# A helical minibinder for an HD-GYP domain-containing protein

This site on an HD-GYP domain-containing protein from Phycisphaerales mixes nonpolar side chains with acidic and basic ones on a mostly helical surface. A binder has to cover the nonpolar parts without burying the neighbouring charges unpaired.

Target sequence: MTPDIVEALVRTIALKDQSTAAHTWRVVLYTRALAESLGVEKDVIARLSVAAALHDVGKIDIPDEILRKPGKLTDEEFGVIKSHTTLGHERLVRMGEDDPILLNLVRWHHERIDGKGYPDGLAGDRIPLGPRLFSVIDSFDAMTSVRPYRTAVGAEAARRAIEELRAGAGSRYSPDAVEIFASLFESGGLDWVLHYFNDEVPVPDIKSVTGSEQMERLRG

Starting binder, 63 residues: MTKEEREKYLKKFTHAMEQLIDAIKDNKELLDFAEEHIFEVLEKRGEKKTLKYFKKLFKKVRQ

Here is the predicted structure of the unmutated complex.
């Protein structure tokens, strides 16, 4: 997928979902850091980065009145939200995408290691590596993004997020993915993301998500 | 970039943007963004024929 296409999709997702560019940046950077610590090849890391940036692309196809509904969703409305996994996969295929790293992460990033996830109920090793890593990353970001990490409250939120991931290892999360991510966090390997890309710090322009040069500069 | 590589790039971009426009055609805010972005990309690349094509496409979609 070309940088111009990825930029168009990332910006459309953010506008559609009324999300911040910061979330997209953080999950991309966590994905790169985790994949690098695993010794993943550079071209695969680049493809995982695009997949992380586009994981929610299927939200473009969800009606605004459901996606933007204030308050609690009914079970039926939540079922429509869950379809962003299959809708995203189908939309990318219609765009001519055939990269299994991208397609698998978009479709399966809500699968659970215990097979109770969606859309297909995949369990264990049937879930490819990309989705297994990303489910940990996405959950961590959701638990930590509200509180600035530099504060005592934010630092405690990050530690509790790691405890929550460990508690879910073997049921919601891959135990190996949790321990690799937790080790990276505990070693300080994620500090540069946590200090610069939470809600307290301005984020780079969303166009730089697609640039391989800019991604390497941000990492150092 | 070779002429062949440029033509493949442009074909992929055009097809993907057609799919995006189809997904968002009933949302004015998203259409306005997509129009601005597509025109900016194509103007910067000097792709005059493709720019003309998308100008016609947006007129049709907005009717």
């Amino acid at each position: 997928m070309t940088p111009d296409i990825v930029e168009a999709l990332v910006r459309t997702i953010a506008l559609k979902d009324q999300s911040t560019a910061a979330h997209t940046w953080r999950v991309v950077l966590y994905t790169r850091a985790l994949a690098e610590s695993l010794g993943v090849e550079k071209d695969v890391i680049a493809r995982l980065s695009v997949a992380a940036a586009l994981h929610d692309v299927g939200k473009i196809d969800i009606p605004d009145e459901i996606l933007r509904k204030p308050g609690k969703l009914t079970d039926e409305e939540f079922g429509v939200i869950k379809s962003h996994t299959t809708l995203g996969h189908e939309r990318l295929v219609r765009m001519g995408e055939d990269d299994p790293i991208l397609l698998n992460l978009v479709r399966w990033h809500h699968e659970r290691i215990d097979g109770k996830g969606y859309p297909d109920g995949l369990a264990g090793d049937r879930i490819p590596l990309g989705p297994r890593l990303f489910s940990v990353i996405d959950s961590f970001d959701a638990m930590t993004s509200v509180r600035p990490y530099r504060t005592a409250v934010g630092a405690e939120a990050a530690r509790r997020a790691i405890e929550e991931l460990r508690a879910g290892a073997g049921s919601r999360y891959s135990p190996d993915a949790v321990e690799i991510f937790a080790s990276l966090f505990e070693s300080g390997g994620l500090d540069w993301v946590l200090h610069y890309f939470n809600d307290e710090v301005p984020v780079p322009d969303i166009k730089s998500v697609t640039g391989s040069e800019q991604m390497e500069r941000l990492r150092g | 970039m070779t002429k062949e590589e440029r033509e493949k790039y442009l074909k992929k971009f055009t097809h993907a943007m057609e799919q995006l426009i189809d997904a968002i055609k009933d949302n004015k805010e998203l259409l306005d963004f997509a129009e601005e972005h597509i025109f900016e990309v194509l103007e910067k690349r000097g792709e005059k024929k493709t720019l003309k094509y998308f100008k016609k496409l947006f007129k049709k979609v907005r009717q």

All structures and binding outcomes here are computed predictions, not measurements.

On the binder's first helix, Y9 and F13 meet target D4, while A16, M17 and L20 cover target I5, A8, T12 and M95. Binder H15, Q19 and D22 face target R91, R94 and M95. The second helix runs along the target from K16 to D4. Each design makes its substitutions in the running best, initially this starting binder.

## M17->Y/F33->K

In summary, M17->Y/F33->K is a predicted setback. Binder M17 rests on target I5 and A8, and F33 on target R11, T12 and L15. The variant has no reliable pose. Tyrosine may crowd the first patch, or lysine may repel target R11, but the two effects cannot be separated.

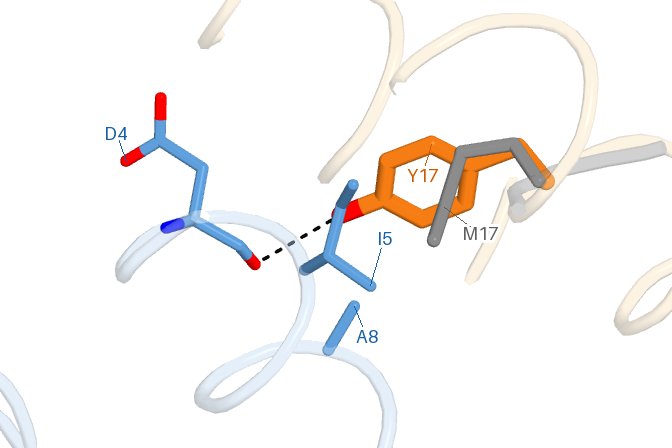
M17->Y beside target D4, I5 and A8, with the old side chain gray, the new one orange and target residues blue. The close-ups each come from a single predicted structure, whose polar contacts are dashed; only those that persist from model to model count as bonds in the text.

## H15->I

Following H15->I, predicted binding is about unchanged, and the substitution is not kept. Histidine hydrogen-bonds to the target R94 backbone and touches M95, whereas isoleucine only grazes R94. Binder Q19 trades its hydrogen bonds with target R91 for one to that backbone, L20 reaches target I60, and L30 leaves target T12. These gains and losses may cancel.

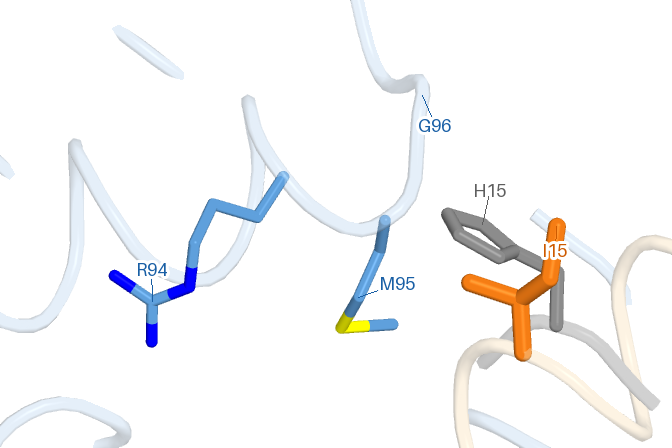
H15->I beside target R94, M95 and G96.

## H15->Y/H37->R

Set against the running best, H15->Y/H37->R is inferior in predicted binding. Binder H37 hydrogen-bonds to the target D4 backbone and lies against E7 and A8. Flexible arginine may fit poorly there, near target R11, though the variant cannot be placed with confidence and the change at binder H15 may contribute.

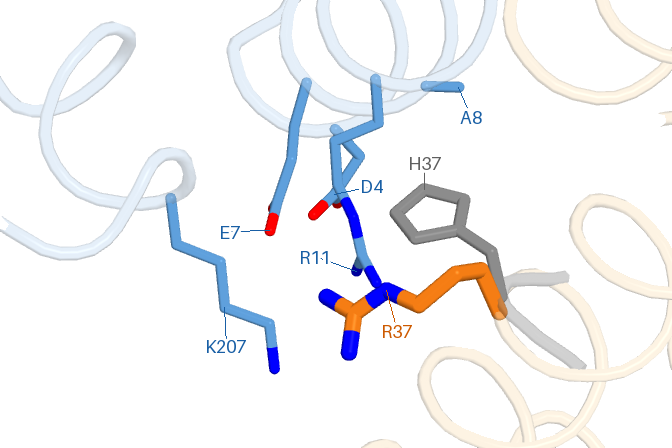
H37->R laid onto the earlier pose, beside target D4, E7, A8 and R11.

## F13->T

Binding after F13->T is predicted to be reduced. Phenylalanine lies against target D4, and no dependable pose emerges without it. Threonine offers less surface and is less suited to a helix, and either could explain the loss.

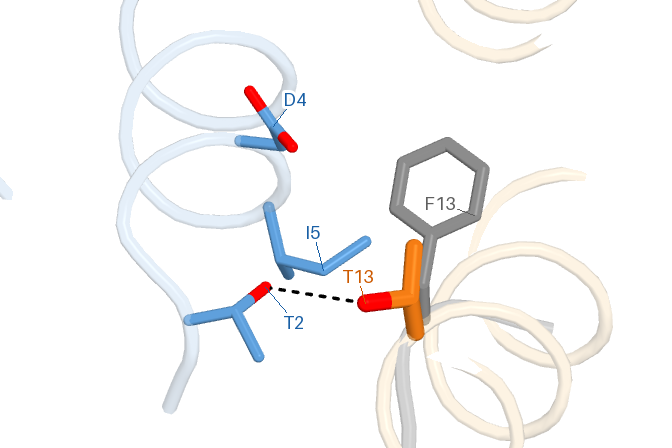
F13->T beside target T2, D4 and I5.

## Q19->I/H37->N

The prediction for Q19->I/H37->N is a setback. Binder Q19 hydrogen-bonds to target R91, which an isoleucine side chain cannot do, and asparagine lacks the ring that H37 lays on target E7 and A8. With the new pose uncertain, both remain possible causes.

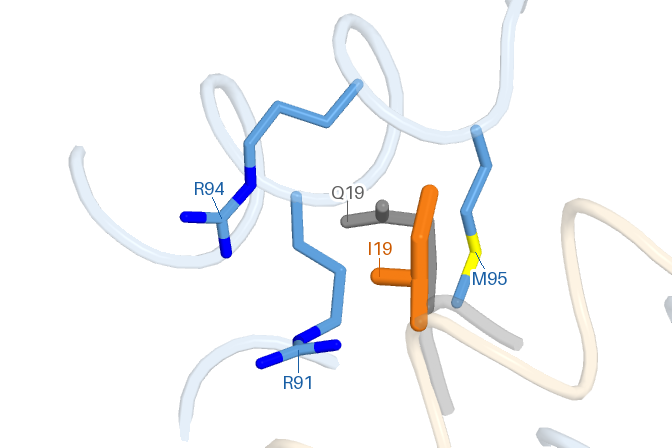
Q19->I beside target R91, R94 and M95.

## Y9->Q/L20->F

Following Y9->Q/L20->F, the modelled complex shows impaired binding. Binder Y9 covers target T2 and D4 and hydrogen-bonds to the latter, while L20 touches target T12. Glutamine may cover too little, or phenylalanine may need too much room, but there is no trustworthy pose to tell.

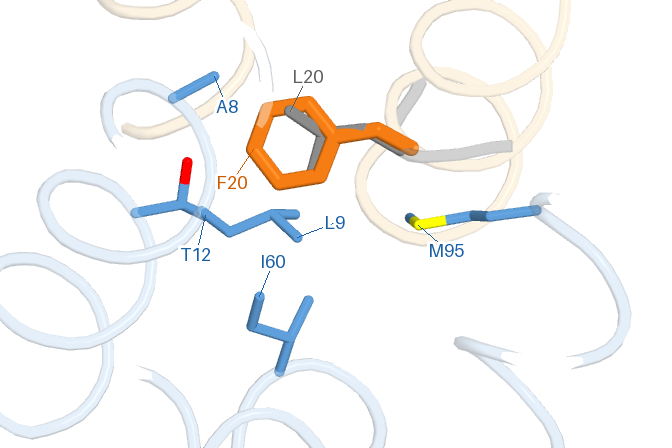
L20->F laid onto the earlier pose, among target A8, L9, T12, I60 and M95.

## H37->S

Compared with the running best, H37->S is predicted to bind less well. The variant's placement is unresolved, but this single substitution shows that the position matters. Serine is probably too small to replace histidine across target D4, E7 and A8.

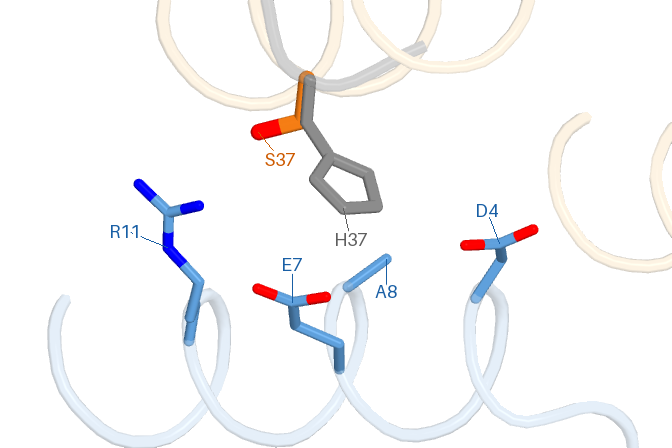
H37->S beside target D4, E7, A8 and R11.

## H15->I/Q19->A

Binding after H15->I/Q19->A is expected to fall. Since H15->I alone is neutral, the loss points to Q19->A, at least in this pairing. No pose is reliable, but neither new side chain can hydrogen-bond, which may leave the region around target R91 and R94 short of polar partners.

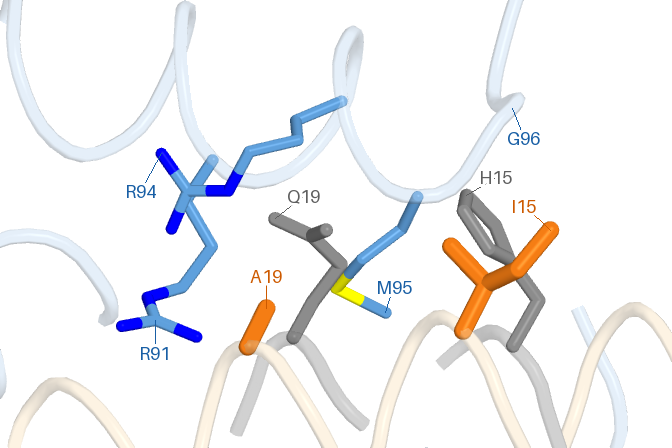
H15->I/Q19->A beside target R91, R94, M95 and G96.

## F13->G/L20->D

F13->G/L20->D amounts to a computed setback. Glycine removes the ring beside target D4 and tends to loosen helices. Aspartate puts a charge where leucine meets target T12, in largely nonpolar surroundings. Either could account for the lack of a convincing pose.

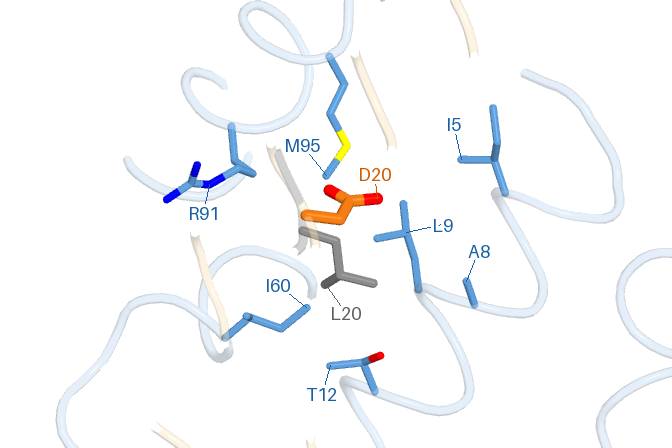
L20->D laid onto the earlier pose, among target A8, L9, T12, I60 and R91.

## Q19->E/F39->H

Following Q19->E/F39->H, the complex shows greatly improved predicted binding, and this design becomes the running best. Binder E19 keeps glutamine's backbone hydrogen bond to target R91 and its packing against R94 and M95, and adds salt bridges to both arginines. A side chain of nearly the same shape now complements their charge. This is the likelier source of the gain, since binder position 39 makes no lasting target contact before or after, but neither substitution is tested alone.

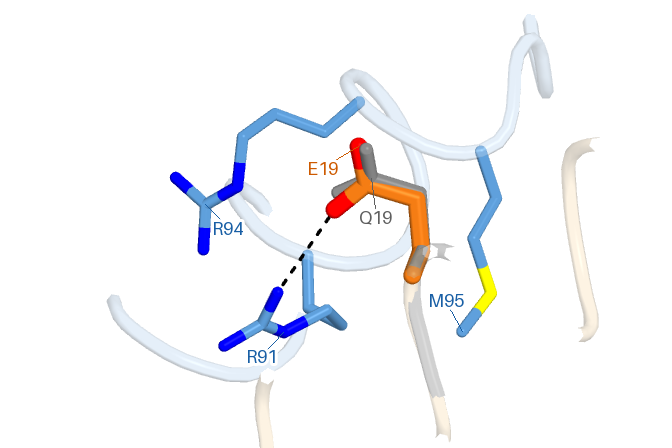
Q19->E beside target R91, R94 and M95.

## F33->P

Set against the running best, F33->P is far superior in predicted binding and is carried forward. Phenylalanine spans target R11, T12 and L15, while proline touches only L15. Binder E29 gains a salt bridge to target R68, though it also approaches the like charge of target D64. Binder H37 picks up target R11 but loses its hydrogen bond to the D4 backbone, and binder L30 leaves target T12.

Proline usually disturbs a helix, and here it may usefully reshape the early part of the second one. The contacts alone do not explain so large a gain.

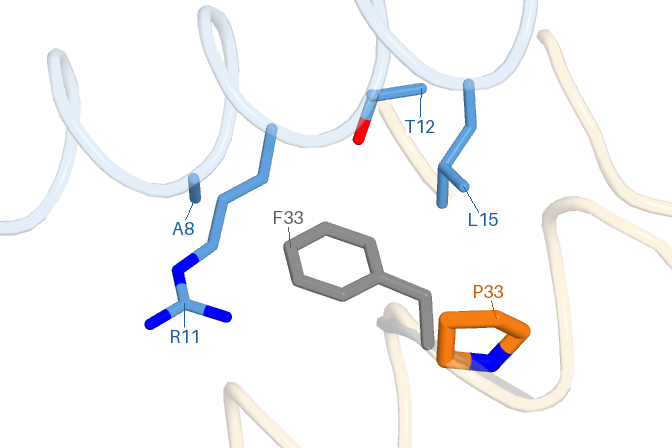
F33->P beside target A8, R11, T12 and L15.

## A16->V/R45->H

Binding after A16->V/R45->H is predicted to drop sharply. Valine meets target I5 and M95 as alanine does, but the pose shifts and binder D22 loses its salt bridge to target R91. Histidine replaces the R45 salt bridge to target D4 with a hydrogen bond. Added bulk, lost charge or both may be responsible, and moving binder E29 away from target D64 does not compensate.

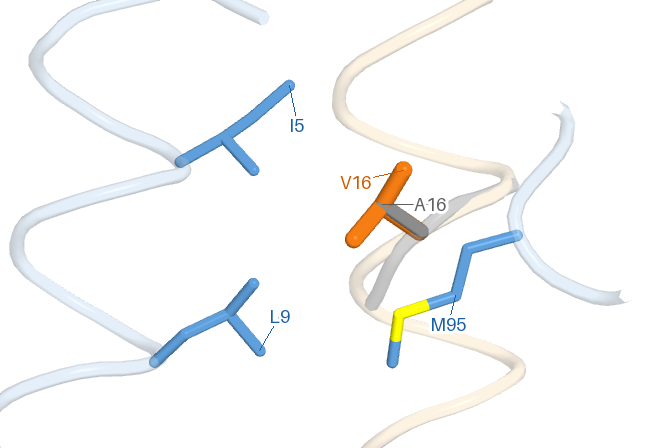
A16->V beside target I5, L9 and M95.

## M17->V

The prediction for M17->V is a large setback. Methionine reaches target I5 and A8, whereas valine only brushes I5. Binder F13 gains contact with target I5 without making up the loss. This patch appears to need more reach than a short, branched side chain provides.

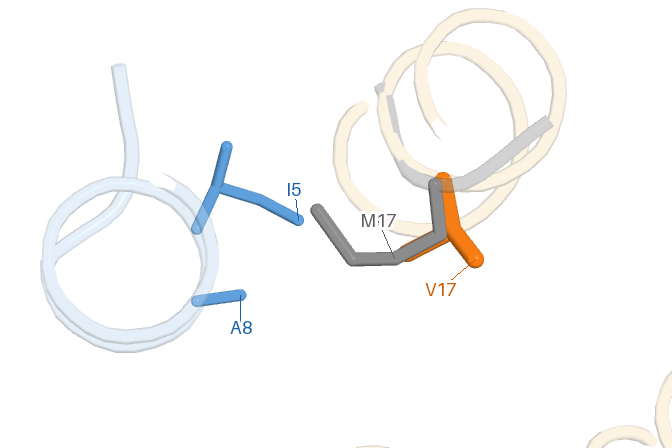
M17->V beside target I5 and A8.

## E35->Q/H37->Y

Following E35->Q/H37->Y, modelled binding improves, and both substitutions join the running best. Binder Y37 keeps histidine's packing against target E7, A8 and R11 and adds hydrogen bonds to the backbone and side chain of target D4. A longer aromatic side chain with a hydroxyl tip plausibly serves both roles. Binder position 35 has no persistent target contact in either form, although a contribution from it cannot be excluded.

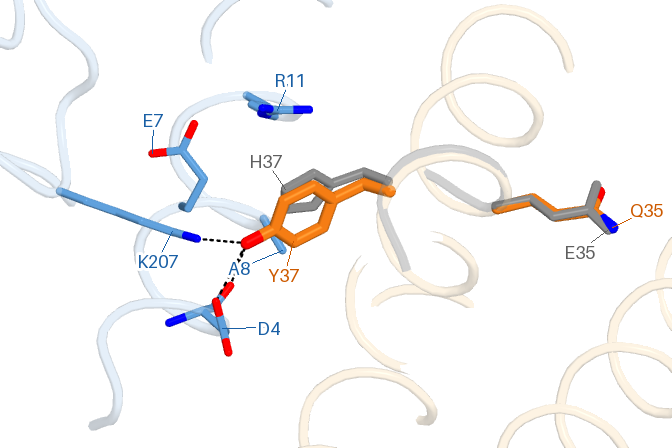
E35->Q/H37->Y with target D4, E7, A8, R11 and K207.

## E19->A/L30->A

Against the running best, E19->A/L30->A is far inferior in computed binding. The salt bridges from binder E19 to target R91 and R94 disappear, as does the packing of L30 against target L15 and K16. The binder adopts a different pose, with A19 skimming target R32 and A30 making no stable contact. Removing a hold from each helix probably undoes the original orientation.

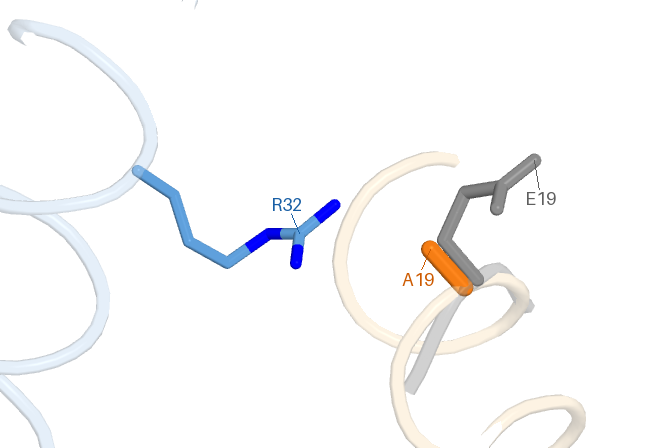
E19->A near target R32, with the old binder laid onto the new pose.

## A23->V

Binding after A23->V is expected to be much weaker. Alanine scarcely reaches target I60, D61 and R91, while valine presses against all three. Target R91 then loses both its hydrogen bond to the binder E19 backbone and its salt bridge to binder D22. The extra bulk seems to disrupt polar contacts worth more than the added packing.

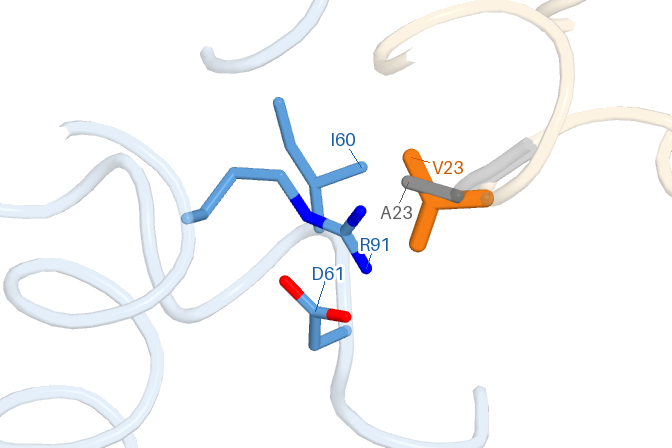
A23->V beside target I60, D61 and R91.

## E19->V/D22->S

In summary, E19->V/D22->S is a large predicted setback. It removes both carboxylates that pair with target R91, one of which also pairs with R94. No credible pose remains, consistent with these charges helping to position the binder, though their separate shares are unknown.

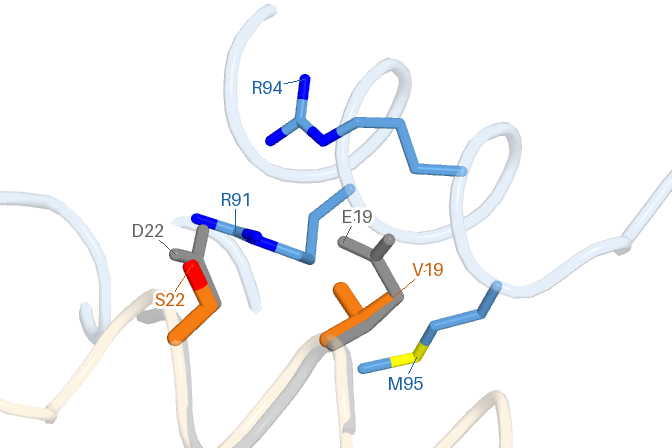
E19->V/D22->S laid onto the earlier pose, beside target R91, R94 and M95.

## What this target wants from a binder

The overall best design carries Q19->E/F33->P/E35->Q/H37->Y/F39->H. Its interface is modelled with confidence, and its predicted binding is far better than that of the starting binder.

Final sequence: MTKEEREKYLKKFTHAMEELIDAIKDNKELLDPAQEYIHEVLEKRGEKKTLKYFKKLFKKVRQ

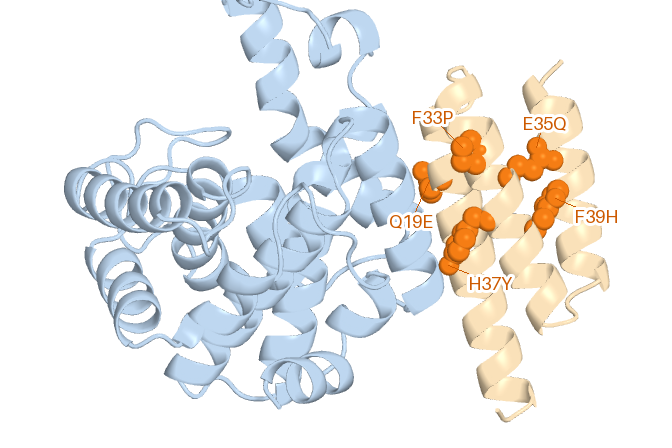
The whole final complex, with the target pale blue, the binder pale orange and side chains that differ from the start as orange spheres.

The predictions favor acidic side chains at binder positions 19 and 22, facing target R91 and, for position 19, R94. Beside them they favor a closely fitted nonpolar centre: long M17 on target I5 and A8, L20 on target L9, T12 and I60, and small alanines at binder position 23 and probably 16.

On the second helix, the favored arrangement places L30 and P33 against target L15, with E29 reaching target R68. Target D4 is surrounded by binder Y9, F13, Y37, V41 and R45, which supply packing, hydrogen bonds and a countercharge. Binder position 37 does best with a ring that can hydrogen-bond, while position 15 tolerates isoleucine when changed alone. Binder Q35 and H39 are carried along without evidence of their own value.

The predictions argue against shortening binder positions 13, 17 or 37, adding bulk at 23, or stripping the acids that face the target's arginines. Extra packing is not a reliable guide here: proline at 33 touches less of the target and fares far better, while valine at 23 touches more and fares far worse.